Side-chain choices in a minibinder for a putative gamma-glutamylcyclotransferase

The target is a putative gamma-glutamylcyclotransferase from Gammaproteobacteria, with the sequence MSDHLFCYGTLMEPRVLQMVTGKDFTLQDATLIGYSRYLVKGADYPGVVQNPAGETVGKLCLGVTASHLKALDRFEGDLYRRQLVKVKGHLGRTVNAWCYIVPRRAAMRLTKQEWMLEDYRVQFMKRYNIPLLP

The starting design is a helical minibinder of 81 residues, with the sequence SEEEQELLFILIFVIIRMIKHLAAKGGSPEERLEELKENVRELRRRMGISKELIREAVRDLKEQYKNDEEIQKFLDALEEV

Structure prediction before any mutation:
Amino acid sequence: MSDHLFCYGTLMEPRVLQMVTGKDFTLQDATLIGYSRYLVKGADYPGVVQNPAGETVGKLCLGVTASHLKALDRFEGDLYRRQLVKVKGHLGRTVNAWCYIVPRRAAMRLTKQEWMLEDYRVQFMKRYNIPLLP
Amino acid sequence: SEEEQELLFILIFVIIRMIKHLAAKGGSPEERLEELKENVRELRRRMGISKELIREAVRDLKEQYKNDEEIQKFLDALEEV
Repeated sequence: MSDHLFCYGTLMEPRVLQMVTGKDFTLQDATLIGYSRYLVKGADYPGVVQNPAGETVGKLCLGVTASHLKALDRFEGDLYRRQLVKVKGHLGRTVNAWCYIVPRRAAMRLTKQEWMLEDYRVQFMKRYNIPLLP
Repeated sequence: SEEEQELLFILIFVIIRMIKHLAAKGGSPEERLEELKENVRELRRRMGISKELIREAVRDLKEQYKNDEEIQKFLDALEEV
């Protein structure tokens, strides 16, 4: 059983992982092979859908237990399926990691708009009139 | 504070995900509202989140989803947390 989780959306924010699991994780750079990341229709968070030519840049979370995965499964809900996927780590090594993917049958739930975490932060900062950092 | 603003950003994100998950479940509307309240109470306890910060997150979400009656019902329930 893998203790790796690949994060490509809101889980890339360590405080979200902490809120959901109760544990403070350190994340590493990684790339998901064979998937593309898009905005979910009517939402501000993303999904990844299988695309053999696609790659999704994200983060790898280590030391994920079965208890953490149970909490994460509940948090992610029915749009996603948790599957083992191939992830390329920082130095090019390929590992298997858990990932919350959107199955092809649910792909209509996604837009074709590429999702970026920084875009969401910018919208939040504008709503609360927080100066954007250089 | 800058820390509170970061928590608010994350909290808004987590709460709306919880609501959308519960809205998609079958079963009793009352049970889904109670589940949301319990989840947020647990989140408050686990993370030390003030009632004031929850109210601010709810206020933001009510404006964001002002035209969604179902989401408004979930947000109304959080006023009791």

The target site includes a largely helical stretch from T10 to V20, loop residues D44 and Y45, a patch from R74 to G77, and a helix from Y120 to Y128 that leads into a tail. The binder lays its first helix across this surface, with its second helix near target M19 and R74 and its third near target Y128. All structures and binding effects described here are computed, and none has been measured.

Each variant is made from the best design so far, called the reference, and compared with it. Mutations are always in the binder.

We begin with N39→S in the second helix, where the asparagine hydrogen-bonds to target R74. The mutation is predicted to be tolerated, and the reference stays as it is. Serine holds no lasting contact with the target, so this hydrogen bond is probably worth little.

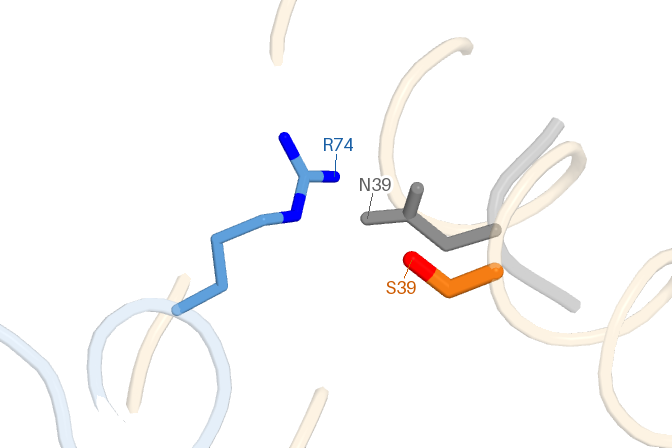
Binder N39→S beside target R74, with the old side chain in gray, the new one in orange and the target in blue. Here and below, any dashes link polar atoms that lie close in one sampled model; the text follows the consensus of the predictions, so the two can differ.

The next variant combines R17→G and D60→E. In the first helix, R17 hydrogen-bonds to target T10, lies against Y45 and F75, and forms a salt bridge with E76. In the third, D60 pairs with target R127 and hydrogen-bonds to Y128. The result is a predicted loss, with no reliable bound structure. Glycine removes the whole arginine side chain and tends to destabilize helices, making it the likelier cause, although the mutations are not separated.

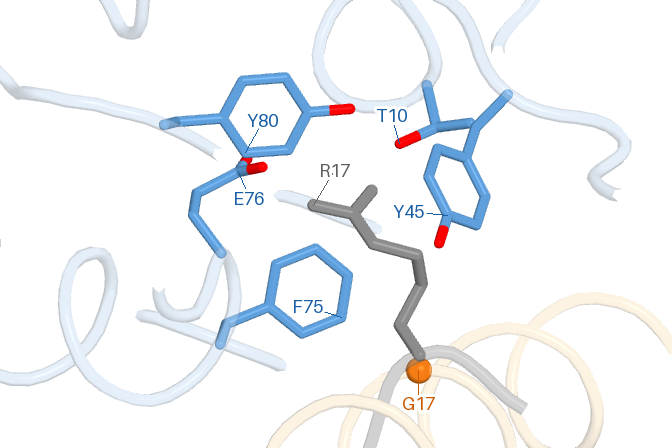
Binder R17→G with target T10, Y45, F75, E76 and Y80.

E3→Q neutralizes a residue near the start of the first helix that only grazes target R15. Predicted binding is essentially unchanged, and the mutation is not kept. Glutamine grazes R15 too, suggesting that the charge matters little at this distance.

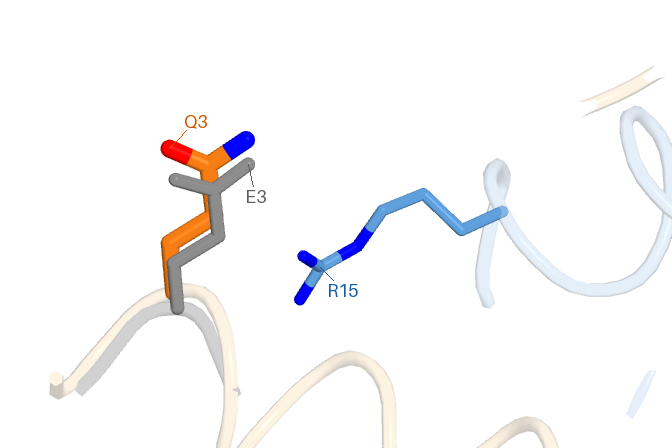
Binder E3→Q with target R15.

Q5→F and F9→L come together in the first helix. Q5 touches target I130, and F9 rests on target Y120, R121 and F124. The pair is computed to be neutral, so the reference stands. Leucine keeps Y120 and R121 but loses F124, while the new F5 reaches F124, M125 and I130. One ring may be compensating for the removal of the other.

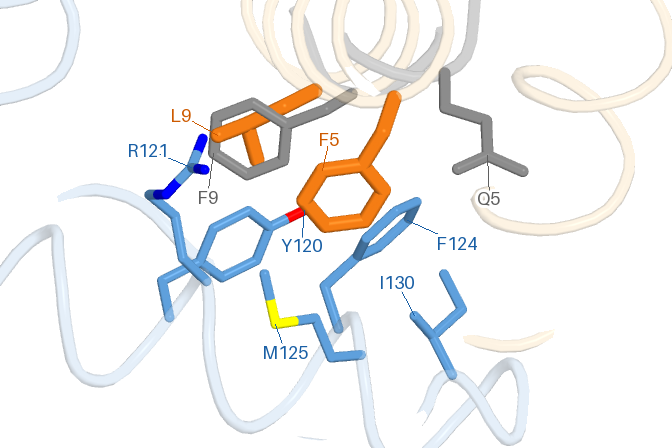
Binder F9→L and Q5→F with target Y120, R121, F124, M125 and I130.

F9→L appears again, now with L11→Q and E35→D. Besides the F9 contacts just described, L11 brushes target M19, and E35 forms a salt bridge with target R74. This variant is expected to be a weaker binder, and its position on the target is uncertain. Possibly L9 needs F5 beside it, or the polar glutamine and shorter acid carry costs of their own.

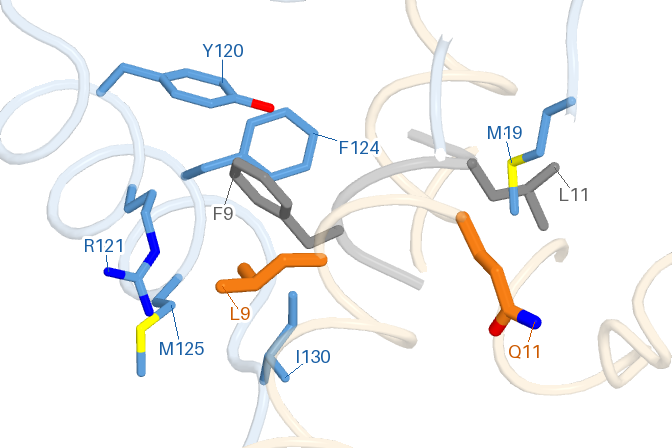
Binder F9→L and L11→Q with target M19, Y120, R121, F124, M125 and I130.

Now consider F13→W with Q64→A. In the middle of the first helix, F13 lies against target T10 and Y120, while Q64 in the third barely reaches target D44 and R127. The combination is predicted to be advantageous and becomes the reference. Tryptophan keeps the old contacts and adds target E13, V16 and F124, and alanine settles against Y128. The larger ring may fill the site better, or the small methyl group may let the third helix approach. Either could explain the gain.

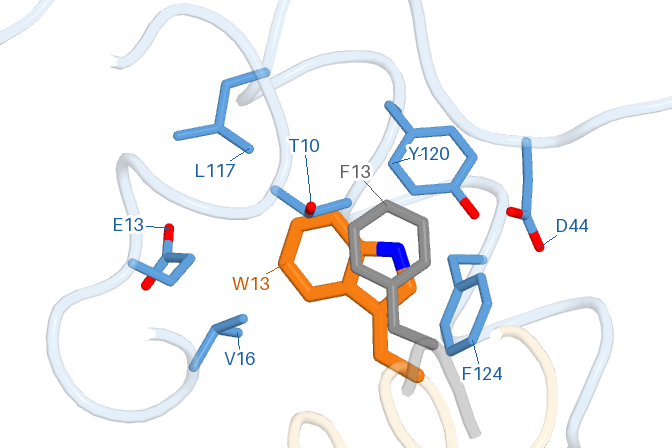
Binder F13→W with target T10, E13, V16, D44, L117, Y120 and F124.

E6→L replaces a first-helix glutamate that forms a salt bridge with target R121 and touches L133, but also sits near the like charge of target E13. The change is computed to be unfavorable and is dropped. Leucine contacts target R15 instead. The salt bridge and the L133 contact apparently outweigh any relief from repulsion.

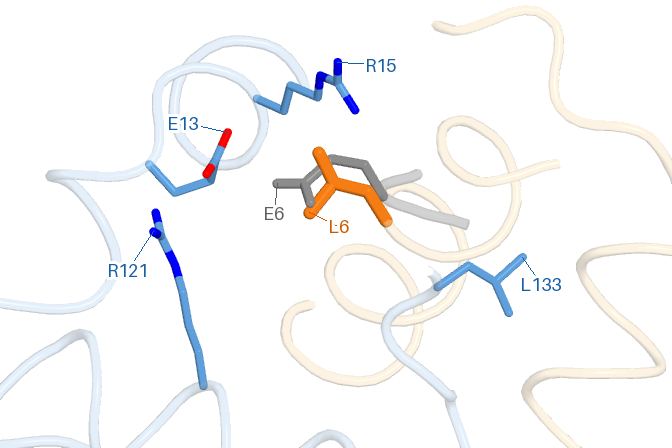
Binder E6→L with target E13, R15, R121 and L133.

L7→D, W13→I and V14→S all fall in the first helix. L7 lightly touches target R15 and M19, W13 fills the space between target T10 and F124, and V14 contacts target V16 and M19. A large predicted loss follows, and the binder cannot be placed with confidence. Removing a ring while making two nonpolar positions polar plausibly spoils the binding face, but the blame cannot be divided.

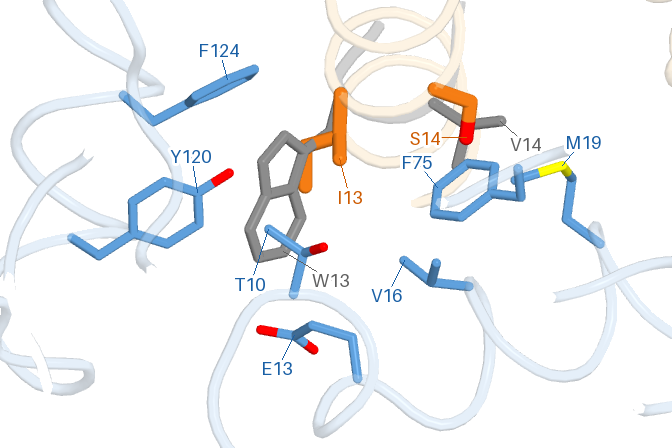
Binder W13→I and V14→S with target T10, E13, V16, M19, F75, Y120 and F124.

The same helix next receives L11→V, I16→M and R17→F. L11 now rests on target M19, I16 skims target F124 and Y128, and R17 has its contacts with target T10, Y45, F75 and E76. Together they are predicted to be severely damaging, leaving no dependable bound model. Phenylalanine offers a nonpolar surface but cannot pair with E76 or hydrogen-bond to T10. That is a reasonable suspicion, though the other mutations may contribute.

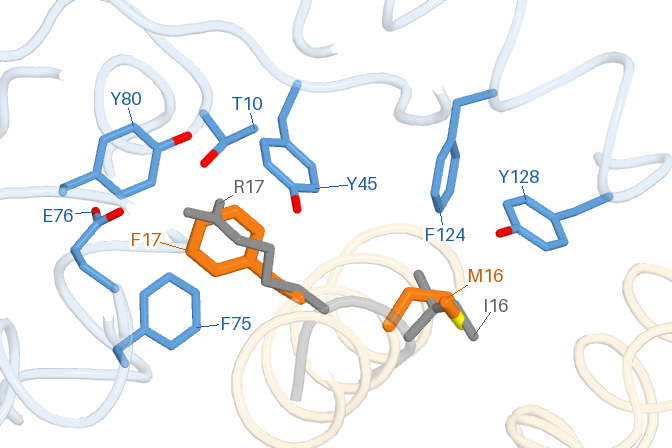
Binder R17→F and I16→M with target T10, Y45, F75, E76, Y80, F124 and Y128.

I12→M alters a first-helix residue nestled against target F124, Y128 and I130. It is predicted to be tolerated, without displacing the reference. Methionine retains both aromatic partners and loses I130, so this position seems to accept more than one hydrophobic shape.

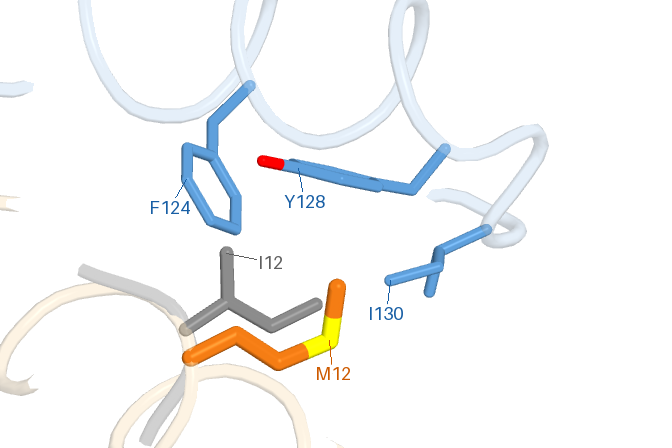
Binder I12→M with target F124, Y128 and I130.

Another variant carries M18→L, E35→K and R46→K. Binder M18 has no persistent target contact, and E35 by now only approaches target R74. R46, in the second helix, hydrogen-bonds to the backbone of target M19 and V20 and touches G22. This design is expected to be a much weaker binder, with no trustworthy placement. Lysine may fail to reproduce the hydrogen bonds of arginine's broad guanidinium group, and K35 may repel R74. Neither idea is tested alone.

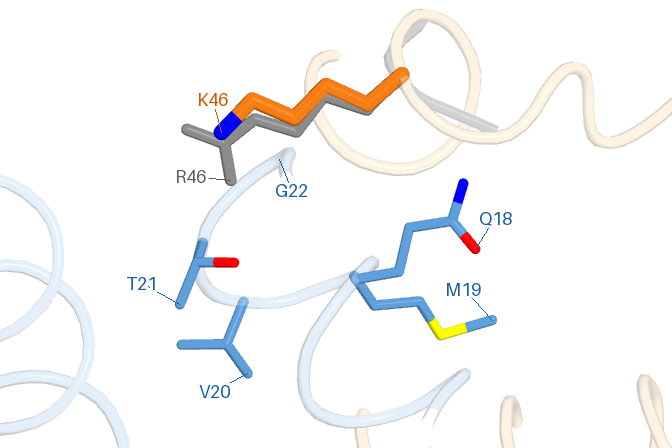
Binder R46→K with target Q18, M19, V20, T21 and G22.

E2→K and E6→R reverse charges early in the first helix. E2 lies at the fringe of target L133 and P134, and E6 sits between target E13 and R121. The outcome is a predicted loss. K2 touches P134, while R6 keeps L133 and forms a salt bridge with E13, but now faces the positive R121. Together with the leucine result, this suggests that R121 is the more valuable partner, although K2 may share the cost.

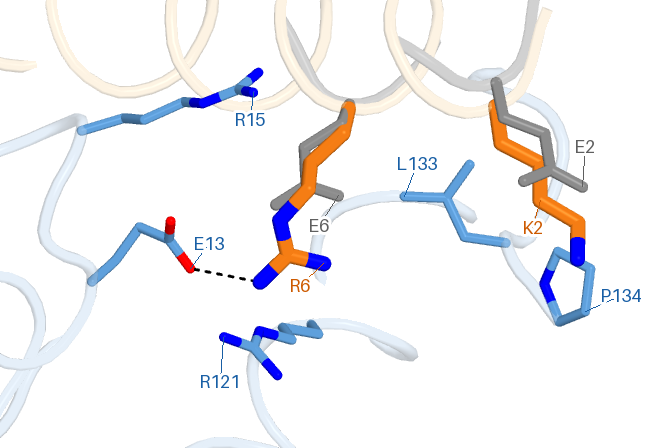
Binder E6→R and E2→K with target E13, R15, R121, L133 and P134.

Next come W13→H, H21→N and Y65→F. W13 touches target T10, E13, V16, Y120 and F124, and H21 touches target G77. In the third helix, Y65 lies against target Y128 and hydrogen-bonds to it and to R127. The set is computed to be favorable and is adopted as the reference. H13 stays against T10 and V16 and hydrogen-bonds to T10 and D44. N21 hydrogen-bonds to the backbone of target F75, and F65 keeps only its packing with Y128. The new polar contacts may more than repay the lost ones, but no single mutation can claim the gain.

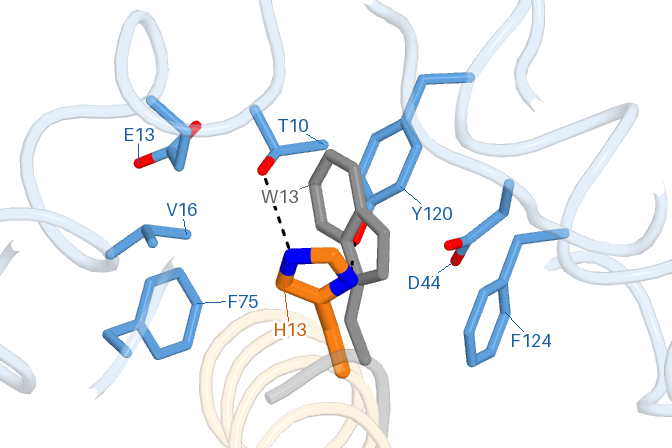
Binder W13→H with target T10, E13, V16, D44, F75, Y120 and F124.

L11→I rearranges the side chain that rests on target M19. Little change in binding is predicted, and leucine stays. Isoleucine, branching closer to the backbone, hardly reaches M19, which suggests that a close fit here is dispensable.

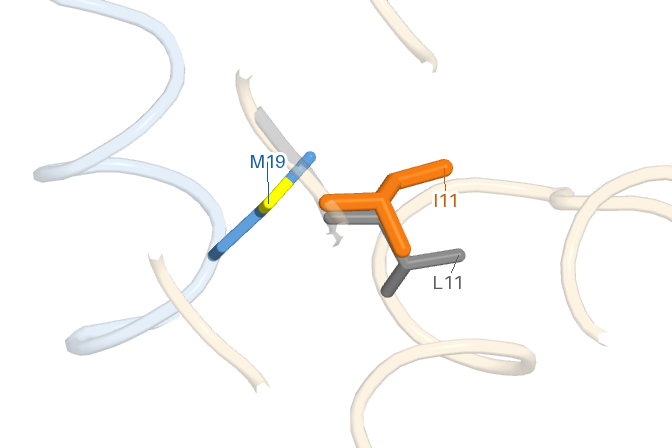
Binder L11→I with target M19.

I10→A shortens a first-helix residue in contact with target E13, R15, V16 and M19. It gives a large predicted gain and is carried forward. Alanine still touches R15, V16 and M19. Elsewhere, binder E3 forms a salt bridge with target R15, Q5 reaches target P131 and L8 reaches target I130, although H13 loses its bond to target D44 and L7 and L11 leave target M19. Isoleucine was probably too bulky for the helix to seat well, and alanine also favors helical structure. A residue with many neighbors may simply be crowded.

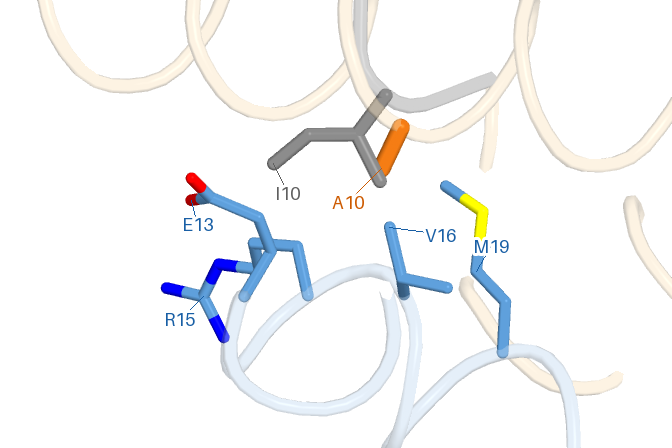
Binder I10→A with target E13, R15, V16 and M19.

F65→Y restores the hydroxyl to the ring lying against target Y128. The effect is computed to be neutral, and phenylalanine is retained. Tyrosine adds a hydrogen bond to Y128, which may only repay the cost of taking these groups out of water. It also hints that the earlier Y65→F was not the source of that variant's predicted gain.

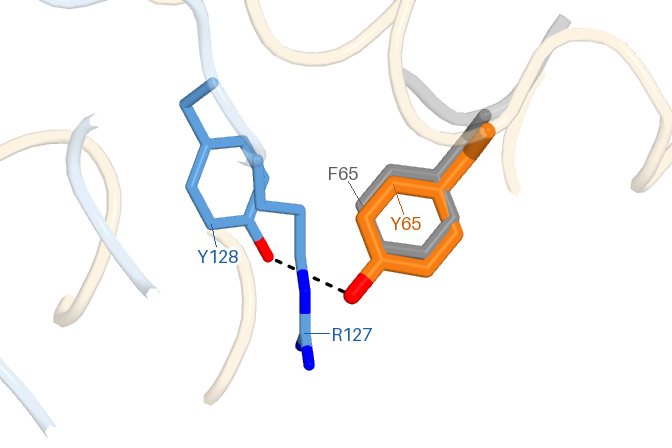
Binder F65→Y with target R127 and Y128.

I12→T, R17→D and F65→M are tried together. I12 touches target F124, Y128 and I130, and F65 touches Y128. R17 lies along target Y45 and F75 and engages both the side chain and backbone of E76. The combination is predicted to be damaging and is set aside. T12 and M65 keep their predecessors' partners, whereas D17 retains only F75. Putting a short acid where arginine paired with E76 is the likeliest cause, consistent with the predicted losses in both earlier variants lacking R17.

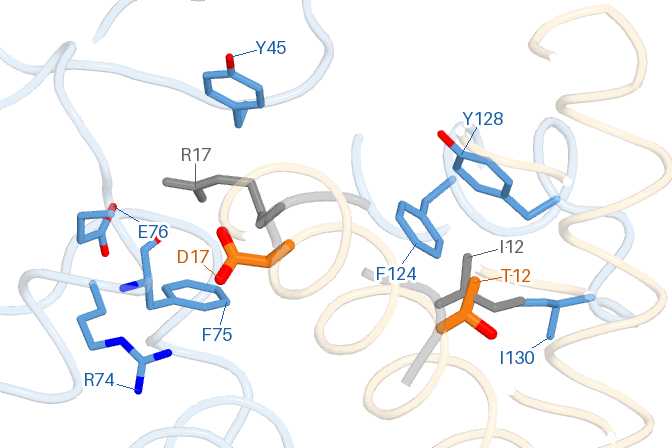
Binder I12→T and R17→D with target Y45, R74, F75, E76, F124, Y128 and I130.

D60→R reverses a charge in the third helix. In the current reference, D60 no longer pairs with target R127 and makes only slight contact with Y128. This variant is expected to be a stronger binder and takes over as the reference. Arginine hydrogen-bonds to the backbone of target Y128 and N129. Its length and hydrogen-bond donors probably suit the free carbonyls at the end of the target helix, which aspartate cannot satisfy.

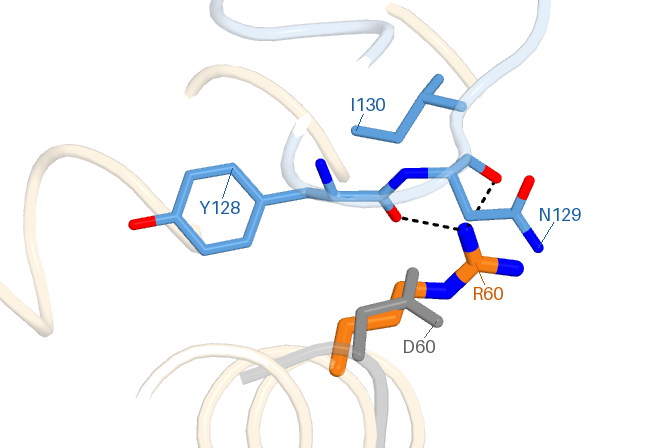
Binder D60→R with target Y128, N129 and I130.

F65→H puts a smaller, polar ring in place of the phenylalanine against target Y128. It is predicted to be tolerated, and the reference is unchanged. Histidine keeps the packing and adds a hydrogen bond to Y128. As with tyrosine, the extra bond seems to bring no net benefit.

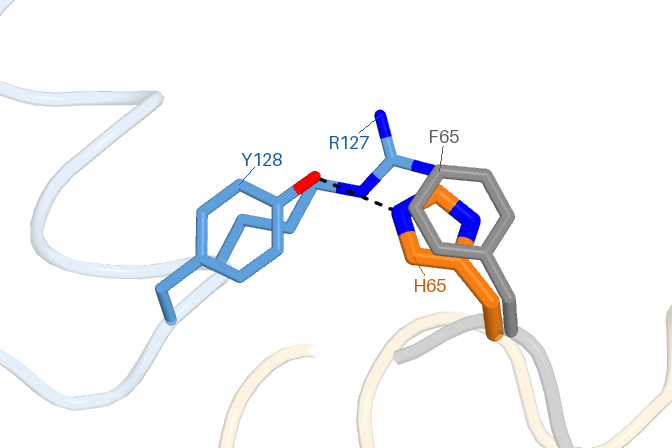
Binder F65→H with target R127 and Y128.

The best design overall carries I10→A, F13→H, H21→N, D60→R, Q64→A and Y65→F. It is expected to be a much stronger binder than the start, and its interface is modelled with confidence. Its sequence is SEEEQELLFALIHVIIRMIKNLAAKGGSPEERLEELKENVRELRRRMGISKELIREAVRRLKEAFKNDEEIQKFLDALEEV

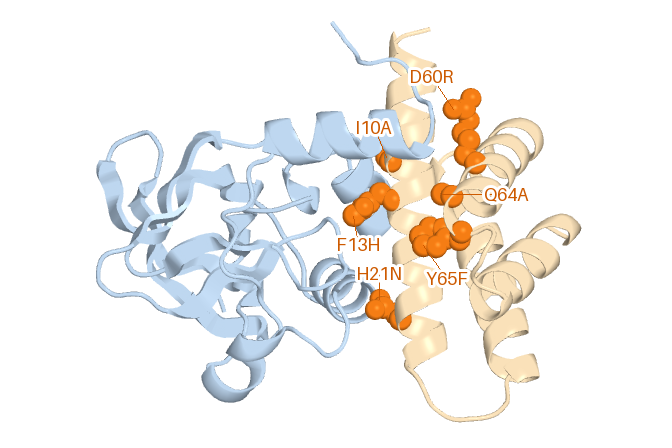
The final complex, with the target in pale blue, the binder in pale orange and the side chains that differ from the start as orange spheres.

For this target, the predictions favor a first helix that sits close to the surface, with a small side chain at binder position 10 against target R15, V16 and M19. They favor hydrophobic residues at 9 and 12 against the target's F124 region, and at 14 against target M19 and F75. At 13 the best design has histidine, a ring that both packs and hydrogen-bonds, here to target T10 and Y120, though it was never tested alone.

Around that center, the predictions favor glutamate at binder position 6 for target R121 and arginine at 60 for the backbone of target Y128 and N129. With less direct evidence, they support arginine at 17 for target E76 and at 46 for the backbone of target M19, asparagine at 21 for the backbone of target F75, and alanine at 64 beside target Y128. Position 65 accepts phenylalanine, tyrosine or histidine.

The computed results argue against bulk at position 10, giving up the acid at 6 or the arginine at 17, and making several nonpolar residues of the first helix polar at once.